# Nanobody mutations against a TerB family protein

The target is a TerB family tellurite resistance protein from Bradymonadaceae, possibly a single domain of it.

Target sequence: MSIITALSNLFSGRSFSKISAEQEKAMIDALTYAMAVDREIAGDEQKELTSSLRHVKWEEEIPLESYVSESVARAKRISAQPGDAPDYLHQISERLGEDWLREETYYLAARIAASDRDIVSAEQLLLSNMVQAFELDNDTQARIADQLMRETDF

Starting nanobody, numbered sequentially: QVQLQESGGGLVQPGGSLRLSCAASGRISSSDNMSWFRQAPGKEREFVATAYGKGGPTFYADSVQGRFTVSRDNAKNTVYLQMNSLKPEDTAVYYCAIGGILGGGGIPHYWGQGTQVTVSS

Structure prediction before any mutation:
Amino acid sequence: MSIITALSNLFSGRSFSKISAEQEKAMIDALTYAMAVDREIAGDEQKELTSSLRHVKWEEEIPLESYVSESVARAKRISAQPGDAPDYLHQISERLGEDWLREETYYLAARIAASDRDIVSAEQLLLSNMVQAFELDNDTQARIADQLMRETDF
Amino acid sequence: QVQLQESGGGLVQPGGSLRLSCAASGRISSSDNMSWFRQAPGKEREFVATAYGKGGPTFYADSVQGRFTVSRDNAKNTVYLQMNSLKPEDTAVYYCAIGGILGGGGIPHYWGQGTQVTVSS
């Protein structure tokens, strides 16, 4: 399953007027990091991520495409130094700011991690670090896991 | 293990109001999202509104924003949908649902049987 399908589900037919520009940036940073742990960010995936986000209000002077590119570069740097991941994800969690948005962001990251059917140690560590940084309780984790199993047959 | 019972549907004139209720019983967590969906004849089931768990925000489909209000009473495990300024296009079976997450297409795990809302002159 492509990242584009998951993002289209999130943004299609819904108002995101409740998300600030800083929260949108934090979501982008979480998603690009999940993509970088997979170690293959295709140019088409980066373009489709940008296109999917055009339905979200982007009020910054820096083009969205430029922010996504910078976010990918940061994500690759952190992925190469896994000891930095907890602090990076903690800062993302603070910028998300709200539990509901942390839950949605974790879901998307977990969907990315599950999309290639080969869950490696780096993806498991990513999800564990996100659970801790995003302060997700057991009920929330179970709800998200159940949703993913219904969508991916696992 | 979760049972959902909708009520409050009926026939109403355009511009009128209805309040739907959905009582949930069984294994319910305060973290569960409670949502309303609707399905008109010949159309796919569509999202209407959700009340996020743990006192989180509410979300609405663009077609009902400003006219419908979702709320929940966690002590009674009940979600409500106040529908104002009803239009013929709102005619549908309205379903209560528990679970799901917006990024996953908002497909809840548990569904009620639905209640008919008909808006006609």

All structures and binding outcomes here are computed predictions, not assay measurements.

## CDR1 and the CDR3 glycines

Nanobody S29 hydrogen-bonds to target D139, and G104's backbone to target Q147. How would you describe the predicted impact of S29→I with G104→R on binding?

Negligible, most likely, and the parent sequence stays. The pose shifts and neither new residue keeps a steady contact. A new salt bridge from nanobody D32 to target R143 may offset the losses.

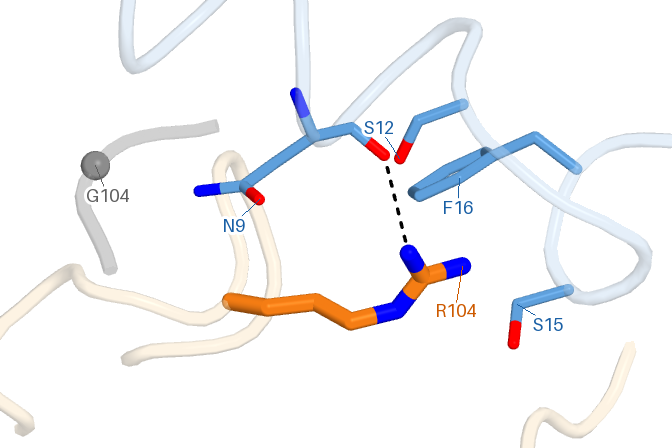
G104→R near target N9, S12, S15 and F16, with the old binder overlaid on the new pose (old side chain gray, new orange, target blue). The close-ups each come from a single predicted structure, whose polar contacts are dashed; a bond that most other predictions lack is treated as absent in the text.

Nanobody G105 only grazes target N9. Before G105→H goes on an order sheet, is it expected to hurt binding?

Yes, predicted binding suffers, and the mutation is dropped. No reliable pose emerges, so contacts cannot explain why.

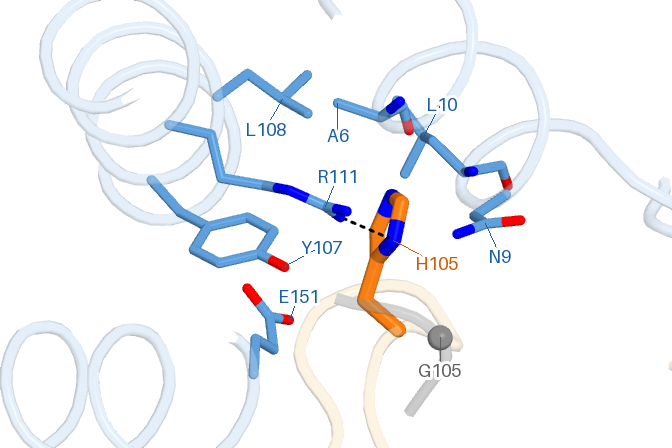
G105→H with target N9, L10, Y107 and R111.

The backbones of nanobody G103 and I107 hydrogen-bond to target E104 and R150, respectively. Briefly: G103→L with I107→V, and predicted binding?

Improves it, and this variant becomes the parent sequence. L103 keeps its backbone bond and packs against target L10, F16, W100 and E104, while V107's backbone bonds to target Q147. Covering that largely hydrophobic patch plausibly helps, though neither mutation is tested alone.

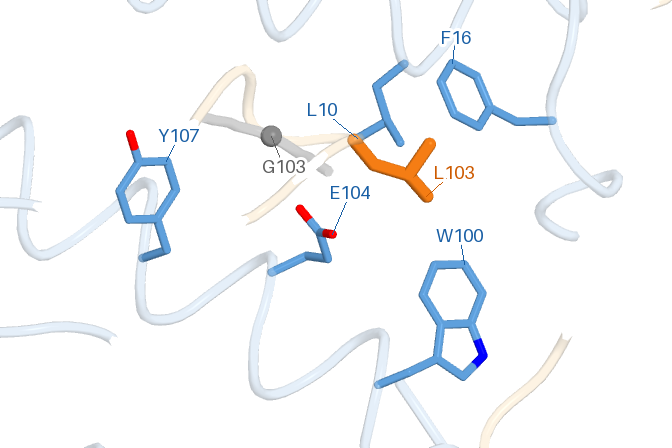
G103→L with target L10, F16, W100 and E104.

Nanobody G105 now brushes target M1 and Y107. Any predicted binding benefit from G105→R?

None. It is a liability in this parent sequence and is set aside. The arginine reaches target N9 and the S12 backbone but sits near positively charged R14, and nanobody L103 loses target W100. Those costs may outweigh the gains.

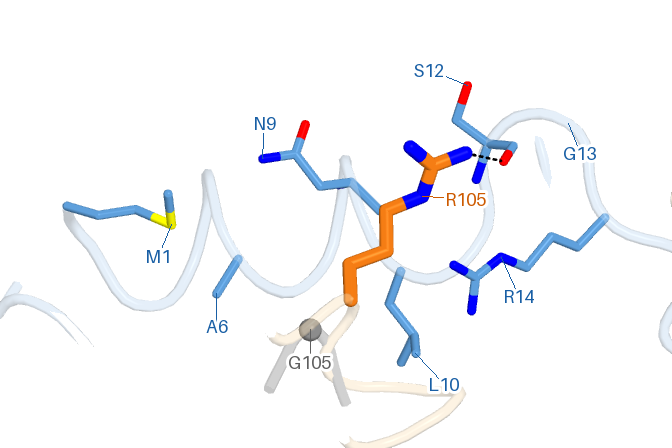
G105→R with target N9, S12 and R14.

Nanobody G106 lightly touches target Y107, Q147 and E151. What impact is G106→P predicted to have?

Strongly negative, and the parent sequence stands. The model finds no dependable pose. Proline restricts the backbone and removes its amide hydrogen, which may prevent CDR3 from taking the shape it needs.

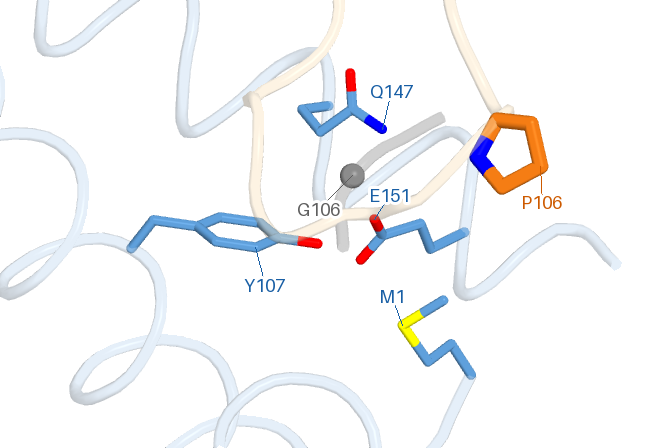
G106→P overlaid on the earlier pose, with target Y107, Q147 and E151.

Nanobody S29 bonds to target D139, and G100 skims target Q147. Would S29→D with G100→E be expected to hurt binding?

Yes, predicted binding falls, and neither is kept. Neither acid finds a steady partner, and nanobody S31 loses its side-chain bonds to target D139 and R143. Repulsion from this acidic surface could be responsible, through either mutation.

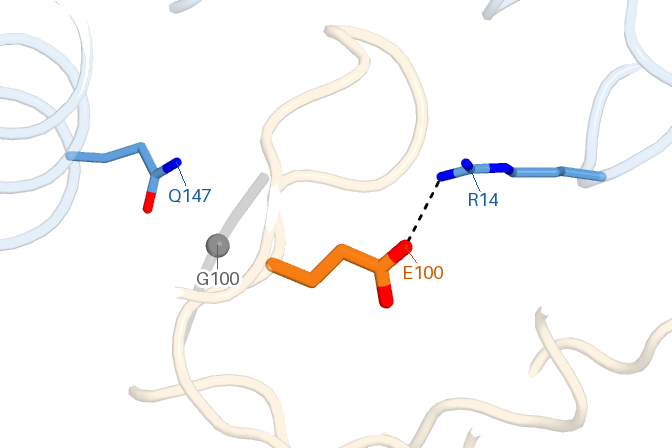
G100→E with target R14 and Q147.

## CDR3 along the target's helices

Nanobody V107 holds target Q147 through its backbone. Briefly: V107→L and modelled binding?

Improves it, so L107 joins the parent sequence. The backbone bond is unchanged, and the contacts do not explain the gain.

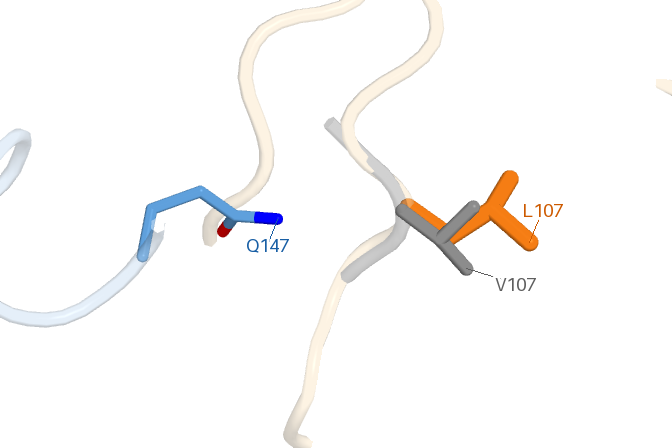
V107→L with target Q147.

Nanobody S31 bonds to target D139 and, through its backbone, R143, while G106 still grazes target Y107, Q147 and E151. Any predicted benefit from S31→Q with G106→P?

None. Predicted binding is far worse, and both are discarded. Again there is no credible pose. The proline does this alone, so the variant says little about glutamine at 31.

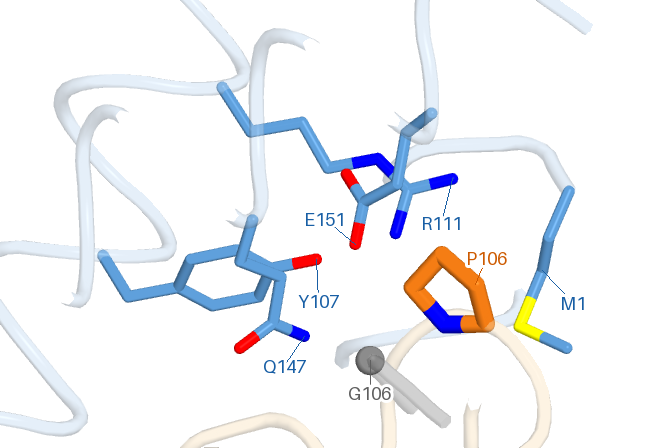
G106→P with target Y107, R111, Q147 and E151.

Nanobody I101 rests against target E104 and Y107. How would you describe the predicted impact of I101→F?

Positive, most likely, and F101 is carried forward. The ring keeps both contacts and adds target E103, R143, I144 and Q147. It probably fills the space between these helices better than isoleucine does.

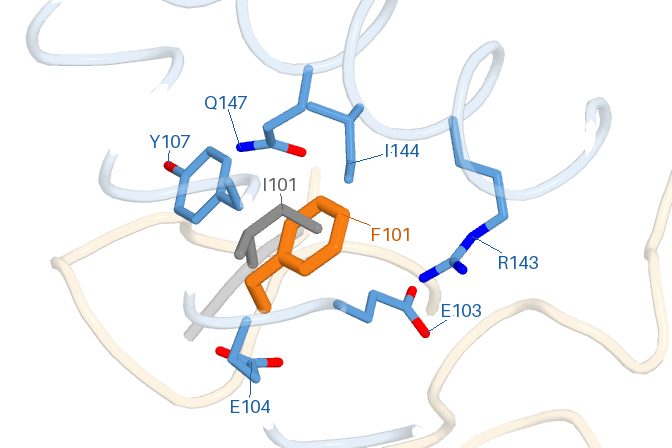
I101→F with target E103, E104, Y107, R143, I144 and Q147.

## The target's N-terminal loop and CDR2

Nanobody L102 packs against target W100 and makes backbone bonds to R14 and E104. Nanobody G105 lies loosely by target N9, S12, Y107, R111 and E151. Is L102→Y with G105→R expected to hurt binding?

No, it is predicted to help, and both enter the parent sequence. Y102 lies against target R14 and bonds to the S15 backbone. R105 bonds to the backbones of target N9 and S12 and packs against L10 and R14, despite the like charge. Since G105→R alone hurt an earlier parent sequence, its value may depend on its neighbors, or the tyrosine may carry the gain.

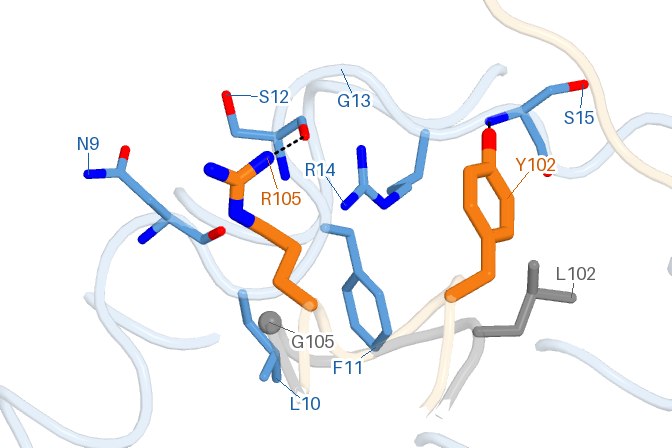
L102→Y and G105→R with target N9, L10, S12, R14 and S15.

Nanobody D32 forms a salt bridge with target R143, and G56 in CDR2 just reaches target W100. Briefly: D32→E with G56→L, and predicted binding?

Impairs it severely, so the parent sequence stays. The nanobody docks differently, with E32 lacking a steady contact and L56 against target I119, A145, L148, M149 and F154. Leucine may not fit the original pose, but its effect is not isolated.

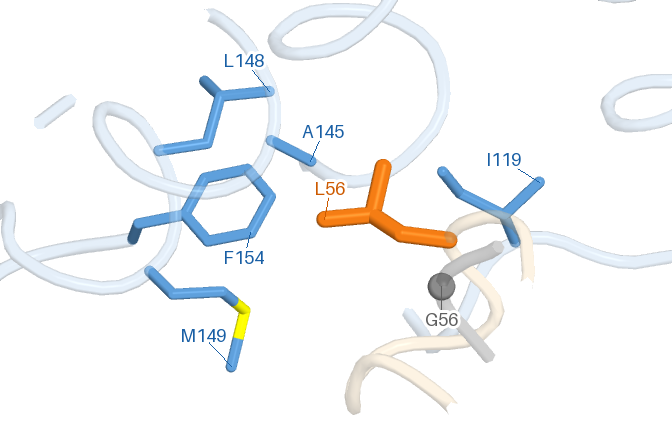
G56→L with target I119, A145, L148, M149 and F154, the old binder overlaid on the new pose.

Nanobody Y102 engages target R14 and S15. Any predicted benefit from Y102→N?

None. It is a liability, and tyrosine is retained. N102 still touches target R14 and gains backbone bonds, but its bond to S15 disappears and nanobody F59, F101 and L103 each lose some packing. The ring probably helps organize this region.

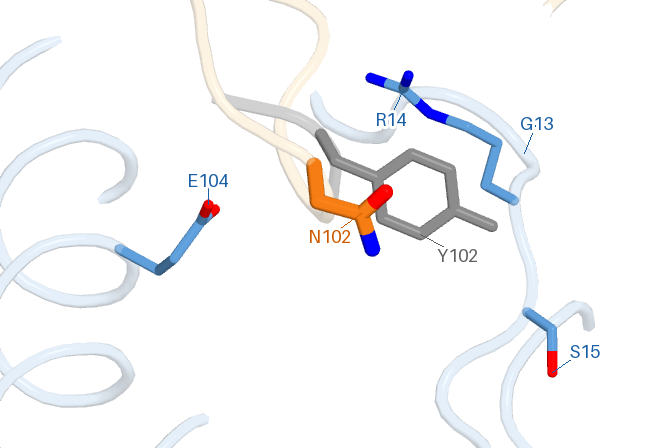
Y102→N with target R14, S15 and E104.

Nanobody L107 makes a backbone bond to target Q147. What is the predicted impact of L107→S?

Negligible, most likely, and leucine stays. Serine makes the same bond, so a large hydrophobic side chain seems unnecessary, and leucine's edge over valine remains unexplained.

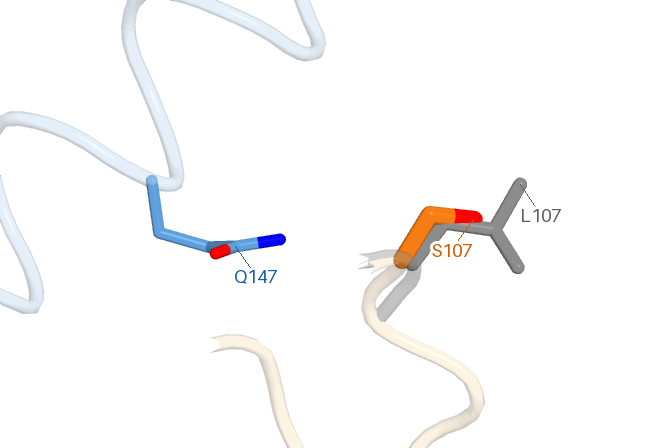
L107→S with target Q147.

Nanobody Y52 in CDR2 packs against target W100 and E104 and hydrogen-bonds to the latter. Before ordering Y52→N, should we expect it to hurt binding?

No, it is predicted to be essentially neutral, and the parent sequence is unchanged. N52 only grazes W100, but new backbone bonds from nanobody F101 and Y102 to target R14 and S12 may compensate.

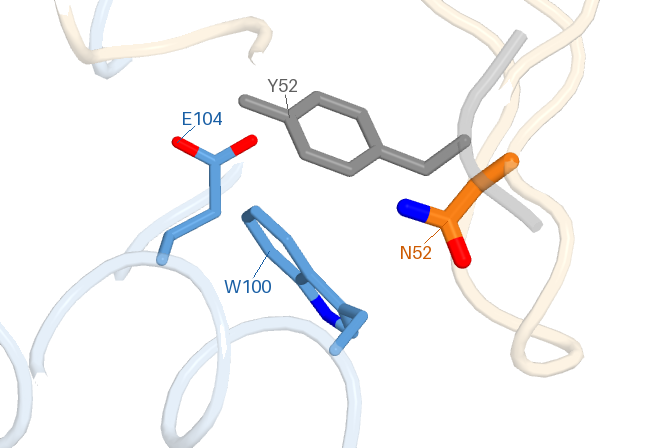
Y52→N with target W100 and E104.

## Around target E104 and R143

Nanobody D32 pairs with target R143, while L103 nestles against target F16, I19, W100 and E104. Briefly: D32→E with L103→E, and predicted binding?

Impairs it greatly, and neither is adopted. E32 keeps the salt bridge, but E103 leaves the patch and only brushes target R14 and S15. Placing an acid among hydrophobic residues and beside target E104 is the likelier cause, though it is not tested alone.

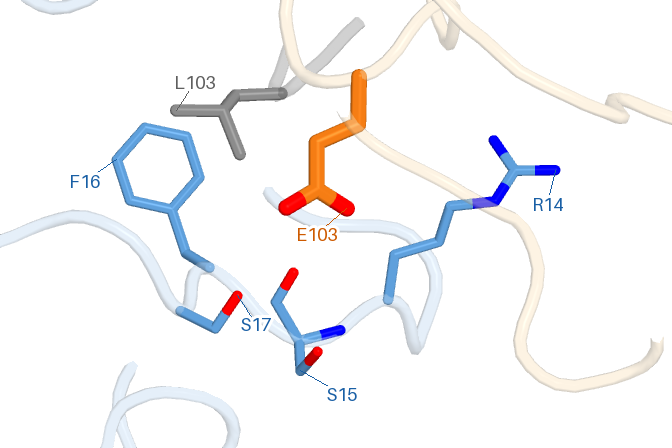
L103→E with target R14, S15 and F16, the old binder overlaid on the new pose.

Nanobody G104 makes backbone bonds to target E104 and R111. Any predicted benefit from G104→S?

No benefit, no harm, and glycine remains. Serine keeps those bonds, adds a side-chain bond to E104 and touches target Y107 and L108. Contacts lost by nanobody F59, Y102 and L103 may cancel the gain.

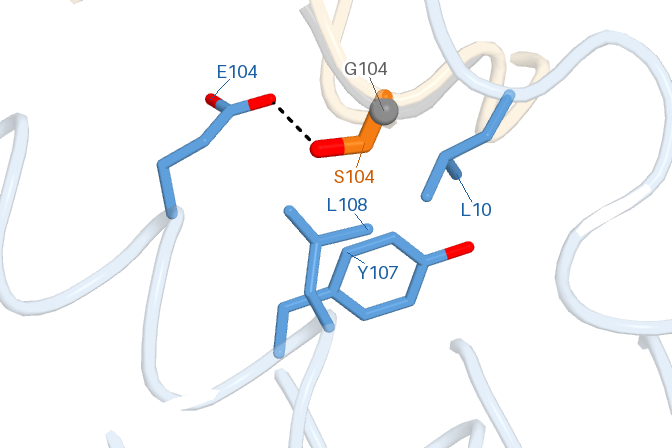
G104→S with target E104, Y107 and L108.

Nanobody D32 still forms its salt bridge with target R143. How would you describe the predicted impact of D32→Q?

Negligible, most likely, so aspartate stays. Glutamine lies against R143 without the charge pairing, which suggests that the salt bridge contributes little.

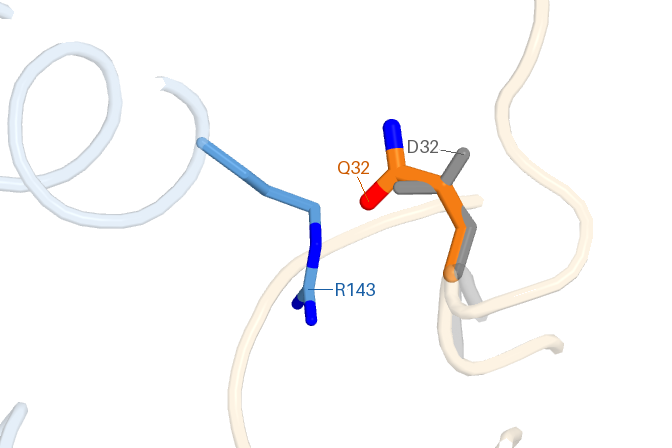
D32→Q with target R143.

## What the target wants

The best design carries I101→F, L102→Y, G103→L, G105→R and I107→L, all in CDR3. It is predicted to bind far better than the start, with a confidently modelled interface.

Final sequence: QVQLQESGGGLVQPGGSLRLSCAASGRISSSDNMSWFRQAPGKEREFVATAYGKGGPTFYADSVQGRFTVSRDNAKNTVYLQMNSLKPEDTAVYYCAIGGFYLGRGLPHYWGQGTQVTVSS

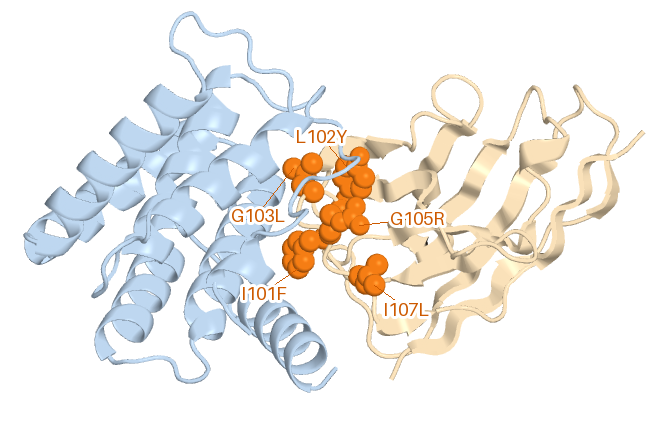
The final complex, with the target pale blue, the binder pale orange and the changed side chains as orange spheres.

The predictions favor a CDR3 that grips both the target's helices and its N-terminal loop. They favor an aromatic ring at nanobody 101, against target E104, Y107 and I144, and tyrosine at 102, against target R14 and S15. At 103 they favor a hydrophobic side chain covering target F16, I19 and W100. Arginine at 105 appears in an improved variant only alongside Y102.

Nanobody 104 and 107 contribute mainly backbone bonds, and both tolerate serine. In CDR2, nanobody K54 pairs with target E103 and D137, while P57 and F59 cover target K18 and W100, though none of the three is varied. Nanobody Y52 and D32 can each give way to an amide side chain at little predicted cost.

The predictions disfavor proline at nanobody 106 most clearly, and also histidine at 105 and asparagine at 102. Acids at 29, 100 or 103 and leucine at 56 are suspect too, although each is tested only with a second mutation.